# Antibody variants against a pyridoxamine 5'-phosphate oxidase family protein

The target, a pyridoxamine 5'-phosphate oxidase family protein from Bacillota: MLTKKFKETLEYEGSVSLTSWGSDNHPHVTGTWISYLHLTNDERILAPAAGMHYLEEDIKVNDTIYLMLGVREVEGKNGYQGIGFRVSAKAKLISSGPDYAMMKEKYPFLRAVLELTPLEVEQLL

The starting antibody Fv, numbered sequentially along each chain: VH: QVQLQQSGPRLVRPSQTLSLTCAISGDYDEDFVYEYSWIRQSPSRGLEWLGRTFYNDEWSDDYAVSVKSRITVNPDTSRNQFTLQLNSVTPEDTALYYCARRGHAKDFAGLGGEYWGQGTLVTVSS VL: QSALTQPASVSGSPGQSITISCTGTSSDSKSWYHASWYQQHPDKAPKVLLYELSNRQSGVSSRFSGSKSGNTASLTISGLQAEDQADYHCSSSGGSDKQVFGGGTKLTVL

Folding the sequences together gives this model.
Amino acid sequence: MLTKKFKETLEYEGSVSLTSWGSDNHPHVTGTWISYLHLTNDERILAPAAGMHYLEEDIKVNDTIYLMLGVREVEGKNGYQGIGFRVSAKAKLISSGPDYAMMKEKYPFLRAVLELTPLEVEQLL
Amino acid sequence: QVQLQQSGPRLVRPSQTLSLTCAISGDYDEDFVYEYSWIRQSPSRGLEWLGRTFYNDEWSDDYAVSVKSRITVNPDTSRNQFTLQLNSVTPEDTALYYCARRGHAKDFAGLGGEYWGQGTLVTVSS
Amino acid sequence: QSALTQPASVSGSPGQSITISCTGTSSDSKSWYHASWYQQHPDKAPKVLLYELSNRQSGVSSRFSGSKSGNTASLTISGLQAEDQADYHCSSSGGSDKQVFGGGTKLTVL
Repeated sequence: MLTKKFKETLEYEGSVSLTSWGSDNHPHVTGTWISYLHLTNDERILAPAAGMHYLEEDIKVNDTIYLMLGVREVEGKNGYQGIGFRVSAKAKLISSGPDYAMMKEKYPFLRAVLELTPLEVEQLL
Repeated sequence: QVQLQQSGPRLVRPSQTLSLTCAISGDYDEDFVYEYSWIRQSPSRGLEWLGRTFYNDEWSDDYAVSVKSRITVNPDTSRNQFTLQLNSVTPEDTALYYCARRGHAKDFAGLGGEYWGQGTLVTVSS
Repeated sequence: QSALTQPASVSGSPGQSITISCTGTSSDSKSWYHASWYQQHPDKAPKVLLYELSNRQSGVSSRFSGSKSGNTASLTISGLQAEDQADYHCSSSGGSDKQVFGGGTKLTVL
């Protein structure tokens, strides 16, 4: 699912947008940094949730969210200096277990861990 | 401008409790989680983190292993203050004590600045 | 990180650039995006220069910059000035103790 280029992208810094859609007929957008993402051995993506209250409510109704991320340091399509991805993922918030404990140690300010299971990963650039 | 002002006694007897207060003035933003910490500094140990408290839907405290059995950090949100209590002090607790506040943005993860108090030299002697 | 190692001293001349290193014991090099740097003049409280590796606190000159390579974070001071003479500390998260500090580096401006 996750390519070598995608994994290489996670070694550099950039902003990550996260978009959710729930029952109030409005999309909600929140953000993080690539440096706050943790890729697991089974290709899930973990992020600290300090806020994300709208996303939390949205995923109770629709647990598919979308991410956009990219960096300038990795070569993209046709030799371009920069790479970008659109990711759709199943999202849930976890508050216990080994992934939570590991992330809480790194990001003690979090109230929960956003766990993303990628559904589609599209290189756009 | 954020300012942290420390107060408390500068001389404490061995076996007593060291209590310091940190009062915070300046901006407060509900979109941040604030982490309230105590750090001390001595010639022999350098800068030494002691502990912290913060609130994000529930209170969370963490304390350094070396003082975990003796320390409490208490928030007082109604007065925008937090305190250090260190029980059963010995002369080895003689140090310059600092408070600090660090902000963490809720809905775009990231630090929102860190500010330190002026320092309080606490001497533990009989 | 269980420990952070800094050189005891560095020196430079006005106008030059200098770099202070902070080497950790953790194999997780990504955690260095969360490194912090502090400046401390004699008899003064530490002042935050950088947080999250390279982000300058409000009011800090653009002459101060941060970077990392592997398990080493670096503070670079360009255009060195006399008032830069101070102690410099790095910090990072550390397991059971949630913050750990390096031993400090004394910068002398010649």

All structures and outcomes here are model predictions rather than experimental measurements.

## Heavy-chain H104E and light-chain Y33Q

Q: What do H104E in CDR-H3 and Y33Q in the light-chain framework do?

A: Computed binding goes down sharply. Heavy-chain H104 originally rests against target F109, while light-chain Y33 has no stable contact. Glutamate may suit that aromatic neighbour poorly, but this design cannot be placed reliably, so its contacts are unknown. The starting antibody remains the current lead.

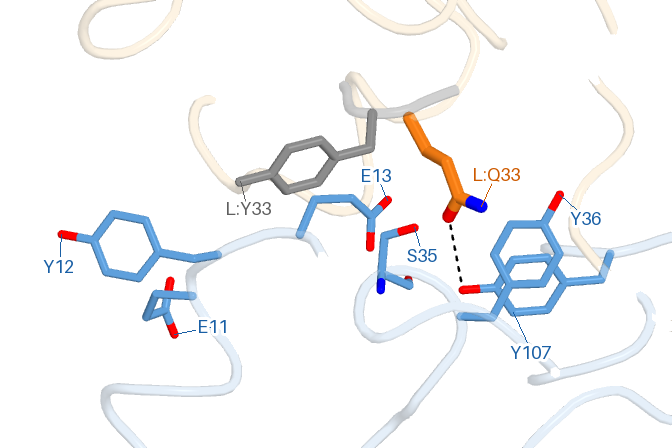
Light-chain Y33Q near target E13 and S35, with the old side chain gray, the new one orange and target residues blue. Here and below, any dashes link polar atoms that lie close in one sampled model; the description keeps to bonds found in a majority of the models.

## Heavy-chain K106V and light-chain Y33W

Q: How does K106V in CDR-H3 fare with light-chain Y33W?

A: Computed binding goes down. Valine keeps the backbone hydrogen bond to target G51 but loses lysine's packing on A50 and G51. The tryptophan reaches target S35, while CDR-H3 loses contacts with target M52 and S15.

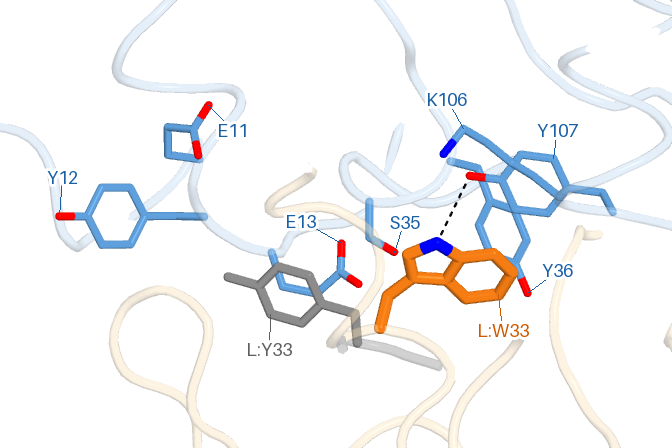
Light-chain Y33W near target S35 and Y36.

## Heavy-chain V33W

Q: What follows from enlarging a CDR-H1 side chain with V33W?

A: Computed binding falls steeply. Valine only grazes target F109, and the tryptophan design yields no trustworthy bound arrangement. The double ring may be too bulky here.

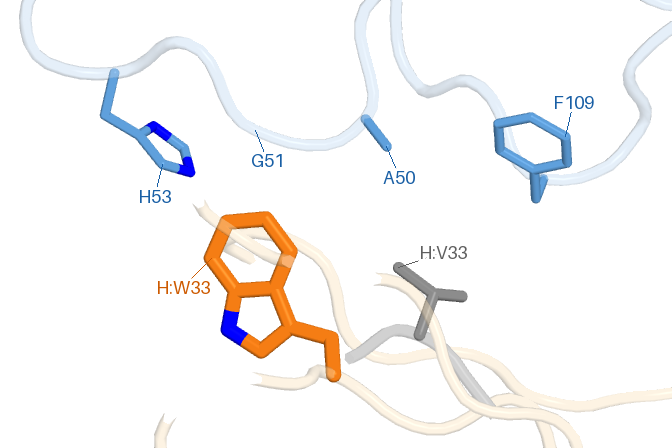
Heavy-chain V33W near target A50, H53 and F109.

## Heavy-chain F108N

Q: What if F108N makes a CDR-H3 residue smaller and polar?

A: Computed binding goes down. Phenylalanine lies across target S15, G31, T32 and W33, whereas asparagine merely brushes the last three. This single substitution suggests that the strand surface favors a large hydrophobic cover.

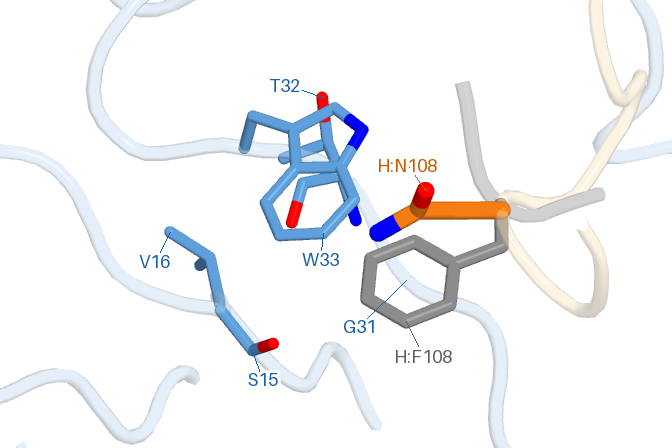
Heavy-chain F108N beside target S15 and G31 to W33.

## Heavy-chain D107S and F108I

Q: How do D107S and F108I work together in CDR-H3?

A: The pair sends computed binding down. Serine retains the backbone hydrogen bond to target T30 but loses aspartate's contacts with G31, G51 and M52. Isoleucine covers target G31 to W33 without reaching S15. Either loss could contribute.

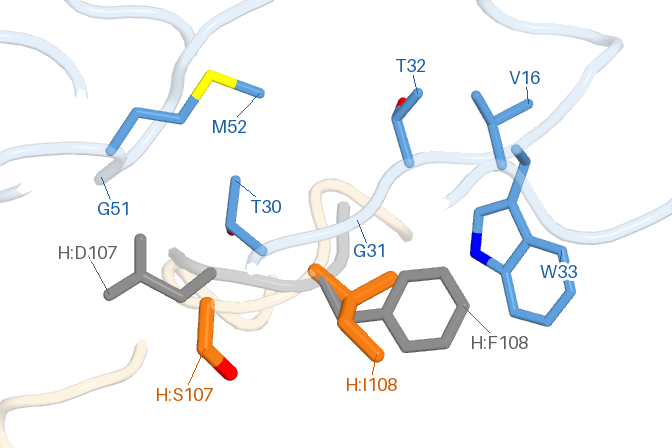
Heavy-chain D107S and F108I near target T30 to W33, G51 and M52.

## Heavy-chain H104I and G110V

Q: What happens when H104I and G110V add branched side chains to CDR-H3?

A: Computed binding drops. Isoleucine keeps histidine's contact with target F109, and valine presses on target W33, which glycine only skims. However, hydrogen bonds from heavy-chain D107 to target M52 and heavy-chain A109 to target W33 disappear. A109 finds other contacts, suggesting that the loop shifts.

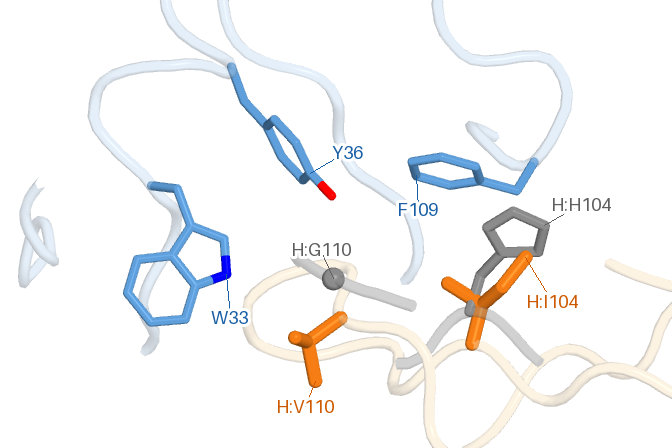
Heavy-chain H104I and G110V near target W33, Y36 and F109.

## Heavy-chain H104Y and light-chain A35V

Q: What about H104Y in CDR-H3 with A35V in the light-chain framework?

A: Computed binding goes up, making this design the current lead. Tyrosine, like histidine, sits against target F109, and light-chain position 35 has no lasting target contact before or after. Heavy-chain A109 switches a backbone hydrogen bond from target W33 to T32, and light-chain K30 gains one to target I34, although heavy-chain D57 loses its salt bridge to target R111. The larger ring may suit F109 better, but neither substitution is tested alone.

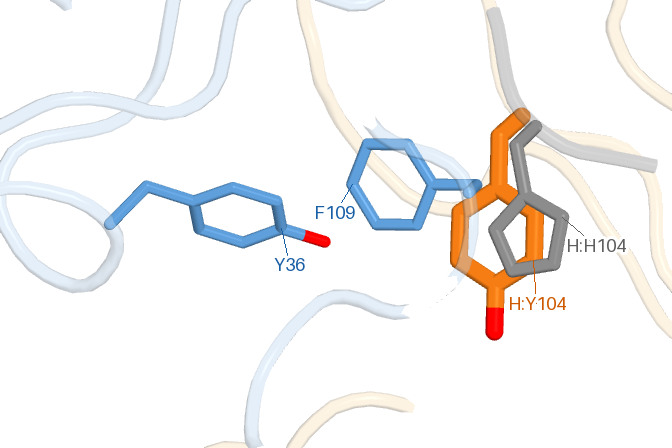
Heavy-chain H104Y beside target Y36 and F109.

## Heavy-chain D107Y and light-chain Y33H

Q: How does the current lead respond to D107Y in CDR-H3 and light-chain Y33H?

A: Computed binding goes down sharply. The new tyrosine trades aspartate's hydrogen bond to the target M52 backbone for one to H53. Light-chain Y33 by now rests on target E13 and S35, while histidine contacts target S35, Y36 and Y107. Hydrogen bonds to target T32, Y36 and L10 vanish elsewhere, perhaps outweighing the additions.

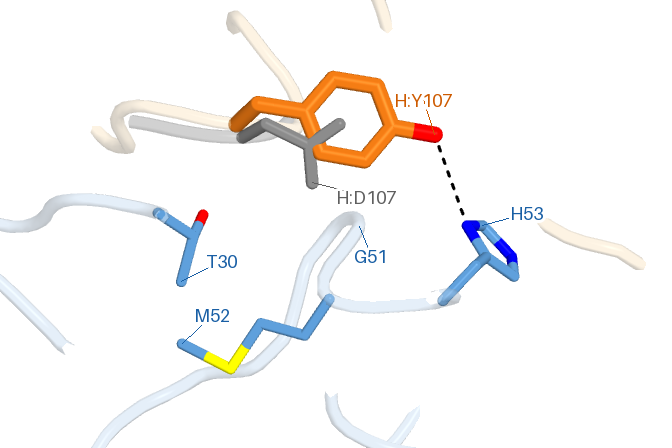
Heavy-chain D107Y near target T30, M52 and H53.

## Heavy-chain A105Y and K106P

Q: What comes of pairing A105Y with K106P in CDR-H3?

A: There is a large drop in computed binding. Tyrosine loses alanine's faint contact with target A50. Proline keeps the backbone bond to target G51 but gives up lysine's packing on A50. Backbone hydrogen bonds from heavy-chain A109 to target G31 and T32 also break, possibly because the substitutions distort the loop.

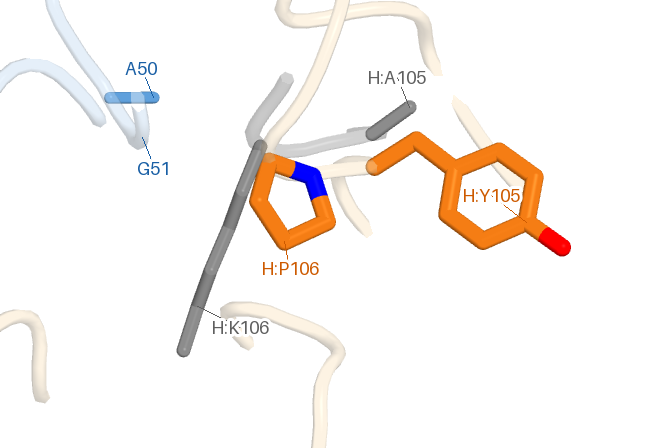
Heavy-chain A105Y and K106P beside target A50 and G51.

## Heavy-chain V33Y and light-chain D28S

Q: What do V33Y in CDR-H1 and D28S in CDR-L1 change?

A: Computed binding goes far down. Tyrosine reaches target A50 and H53 in place of valine's light touch on F109, while heavy-chain R52 and F54 lose hold of target P108. Serine removes aspartate's salt bridge to target K106. Crowding and the missing charge are both plausible causes.

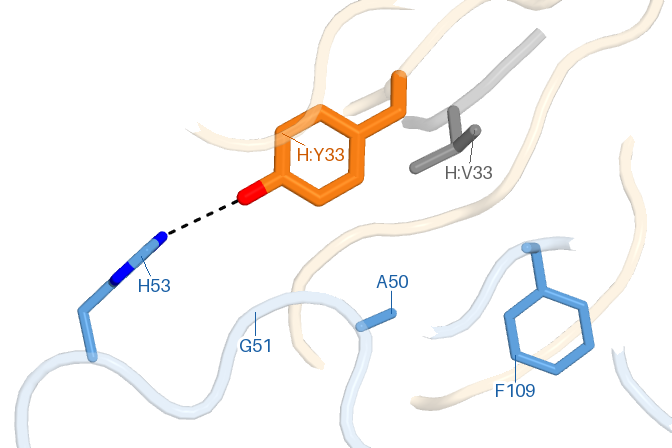
Heavy-chain V33Y near target A50, H53 and F109.

## Heavy-chain Y104F

Q: What is the effect of removing a CDR-H3 hydroxyl with Y104F?

A: Computed binding goes down. Phenylalanine keeps the contact with target F109 and adds Y36 and A50, but heavy-chain A109 loses its hydrogen bond to target T32. Tyrosine shows no hydrogen bond to the target, so any benefit from its hydroxyl may be indirect.

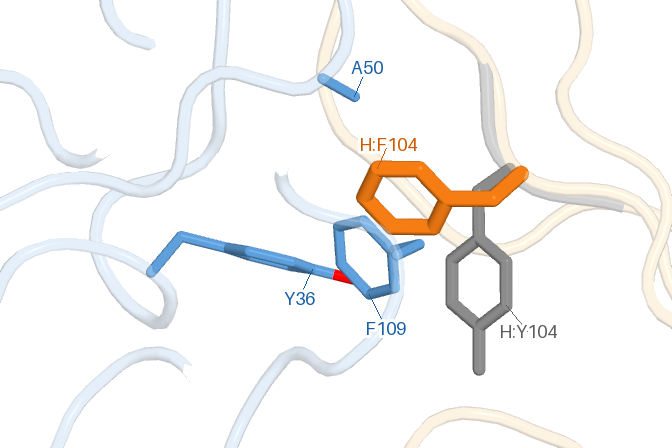
Heavy-chain Y104F among target Y36, A50 and F109.

## Heavy-chain F54I

Q: What if F54I replaces a CDR-H2 ring with a branched side chain?

A: Computed binding rises, and F54I joins the current lead. Both residues pack against target P108 and F109. Nearby, heavy-chain N56 and D57 gain packing on target R111, while the light chain gains packing on target Y12 and loses some on Y107 and Y36. The smaller hydrophobic residue may let CDR-H2 settle closer.

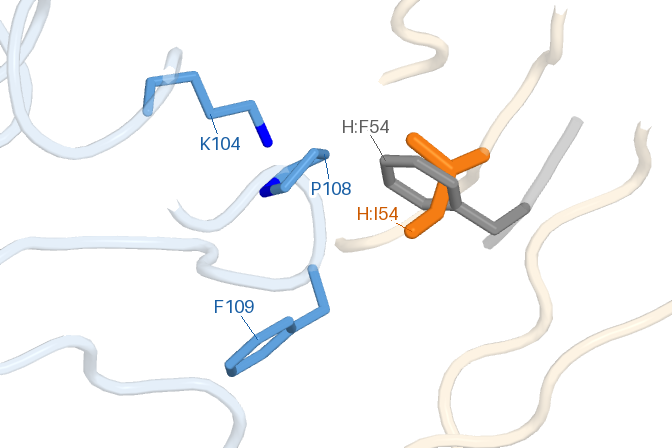
Heavy-chain F54I beside target P108 and F109.

## Heavy-chain V33I and A105S

Q: How do V33I in CDR-H1 and A105S in CDR-H3 fare?

A: Computed binding goes up, so both enter the current lead. Isoleucine leans on target F109, as valine does by this stage, and serine grazes target A50 just as alanine does. Heavy-chain D107 loses its hydrogen bond to target M52. These contacts do not explain the gain.

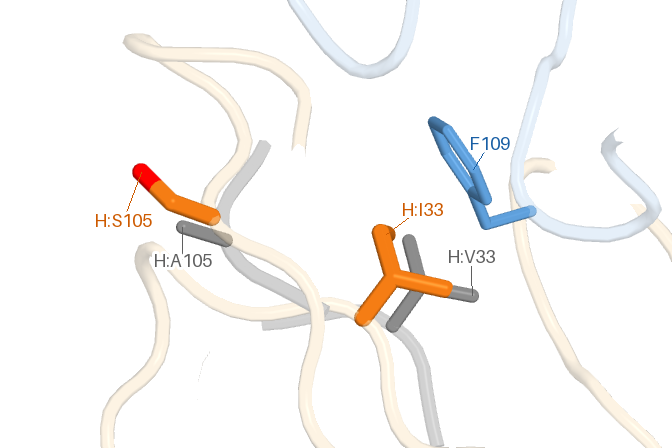
Heavy-chain V33I and A105S with target F109.

## Heavy-chain Y104F alongside I33, I54 and S105

Q: What does Y104F do in this updated setting?

A: Computed binding holds about level, and the current lead keeps tyrosine. Either ring rests against target F109, so the hydroxyl's value seems to depend on the surrounding residues.

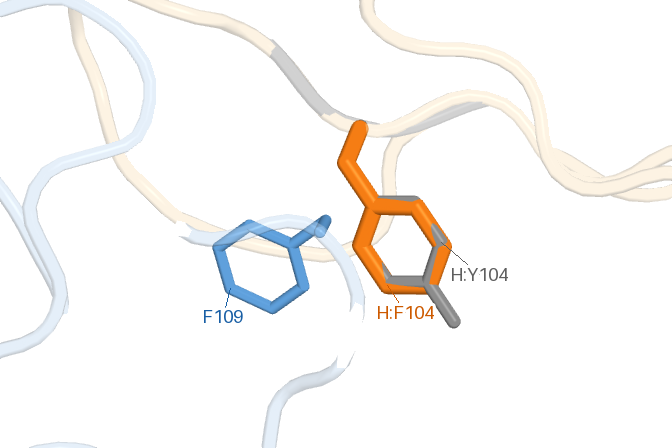
Heavy-chain Y104F beside target F109.

## Light-chain S29H and K98R

Q: What happens with S29H in CDR-L1 and K98R in CDR-L3?

A: Computed binding is essentially unchanged, and neither substitution is kept. Histidine, like serine, only skims target E11. Arginine exchanges lysine's glancing contact with target E105 for packing on P108.

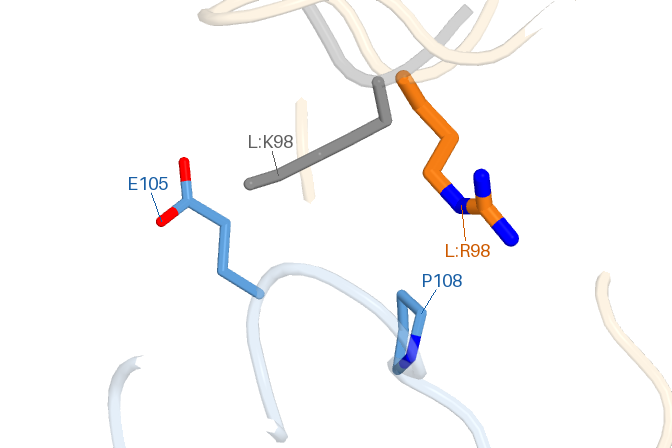
Light-chain K98R near target E105 and P108.

## Heavy-chain V33I, F54I, H104Y and A105S with light-chain A35V

The best design overall carries these five substitutions. Its computed binding is far above that of the start, and its interface is predicted with confidence.

Its sequence: VH: QVQLQQSGPRLVRPSQTLSLTCAISGDYDEDFIYEYSWIRQSPSRGLEWLGRTIYNDEWSDDYAVSVKSRITVNPDTSRNQFTLQLNSVTPEDTALYYCARRGYSKDFAGLGGEYWGQGTLVTVSS VL: QSALTQPASVSGSPGQSITISCTGTSSDSKSWYHVSWYQQHPDKAPKVLLYELSNRQSGVSSRFSGSKSGNTASLTISGLQAEDQADYHCSSSGGSDKQVFGGGTKLTVL

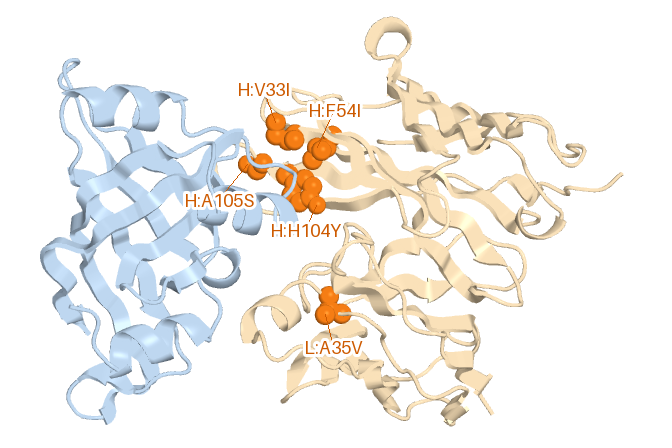
The final complex, with the target pale blue, the antibody pale orange and side chains that differ from the start as orange spheres.

## What this target wants from a binder

The predictions favor a CDR-H3 whose backbone, at heavy-chain K106, D107, A109 and L111, hydrogen-bonds to target G51, T30 to T32 and Y36. Heavy-chain F108 supplies a broad hydrophobic face over the target's strands. Designs replacing heavy-chain K106 or D107 all lower computed binding, though each includes a second substitution.

Around target P108 and F109, the preferred heavy-chain residues are medium-sized hydrophobics at 33 and 54 and an aromatic at 104, where tyrosine matches or beats phenylalanine. Heavy-chain R52 flanks target P108, and heavy-chain N56 hydrogen-bonds to the target backbone at A50 and F109.

In the favored light chain, acidic D28 pairs with target K106, Y33 covers target Y12, E13 and S35, and polar K30, H34 and E52 form hydrogen bonds around target I34 to L37.

The predictions argue against bulky rings at heavy-chain 33, a small polar residue at heavy-chain 108 and, less certainly, an acid at heavy-chain 104. Extra contacts alone are a poor guide, since several designs gain them while computed binding goes down.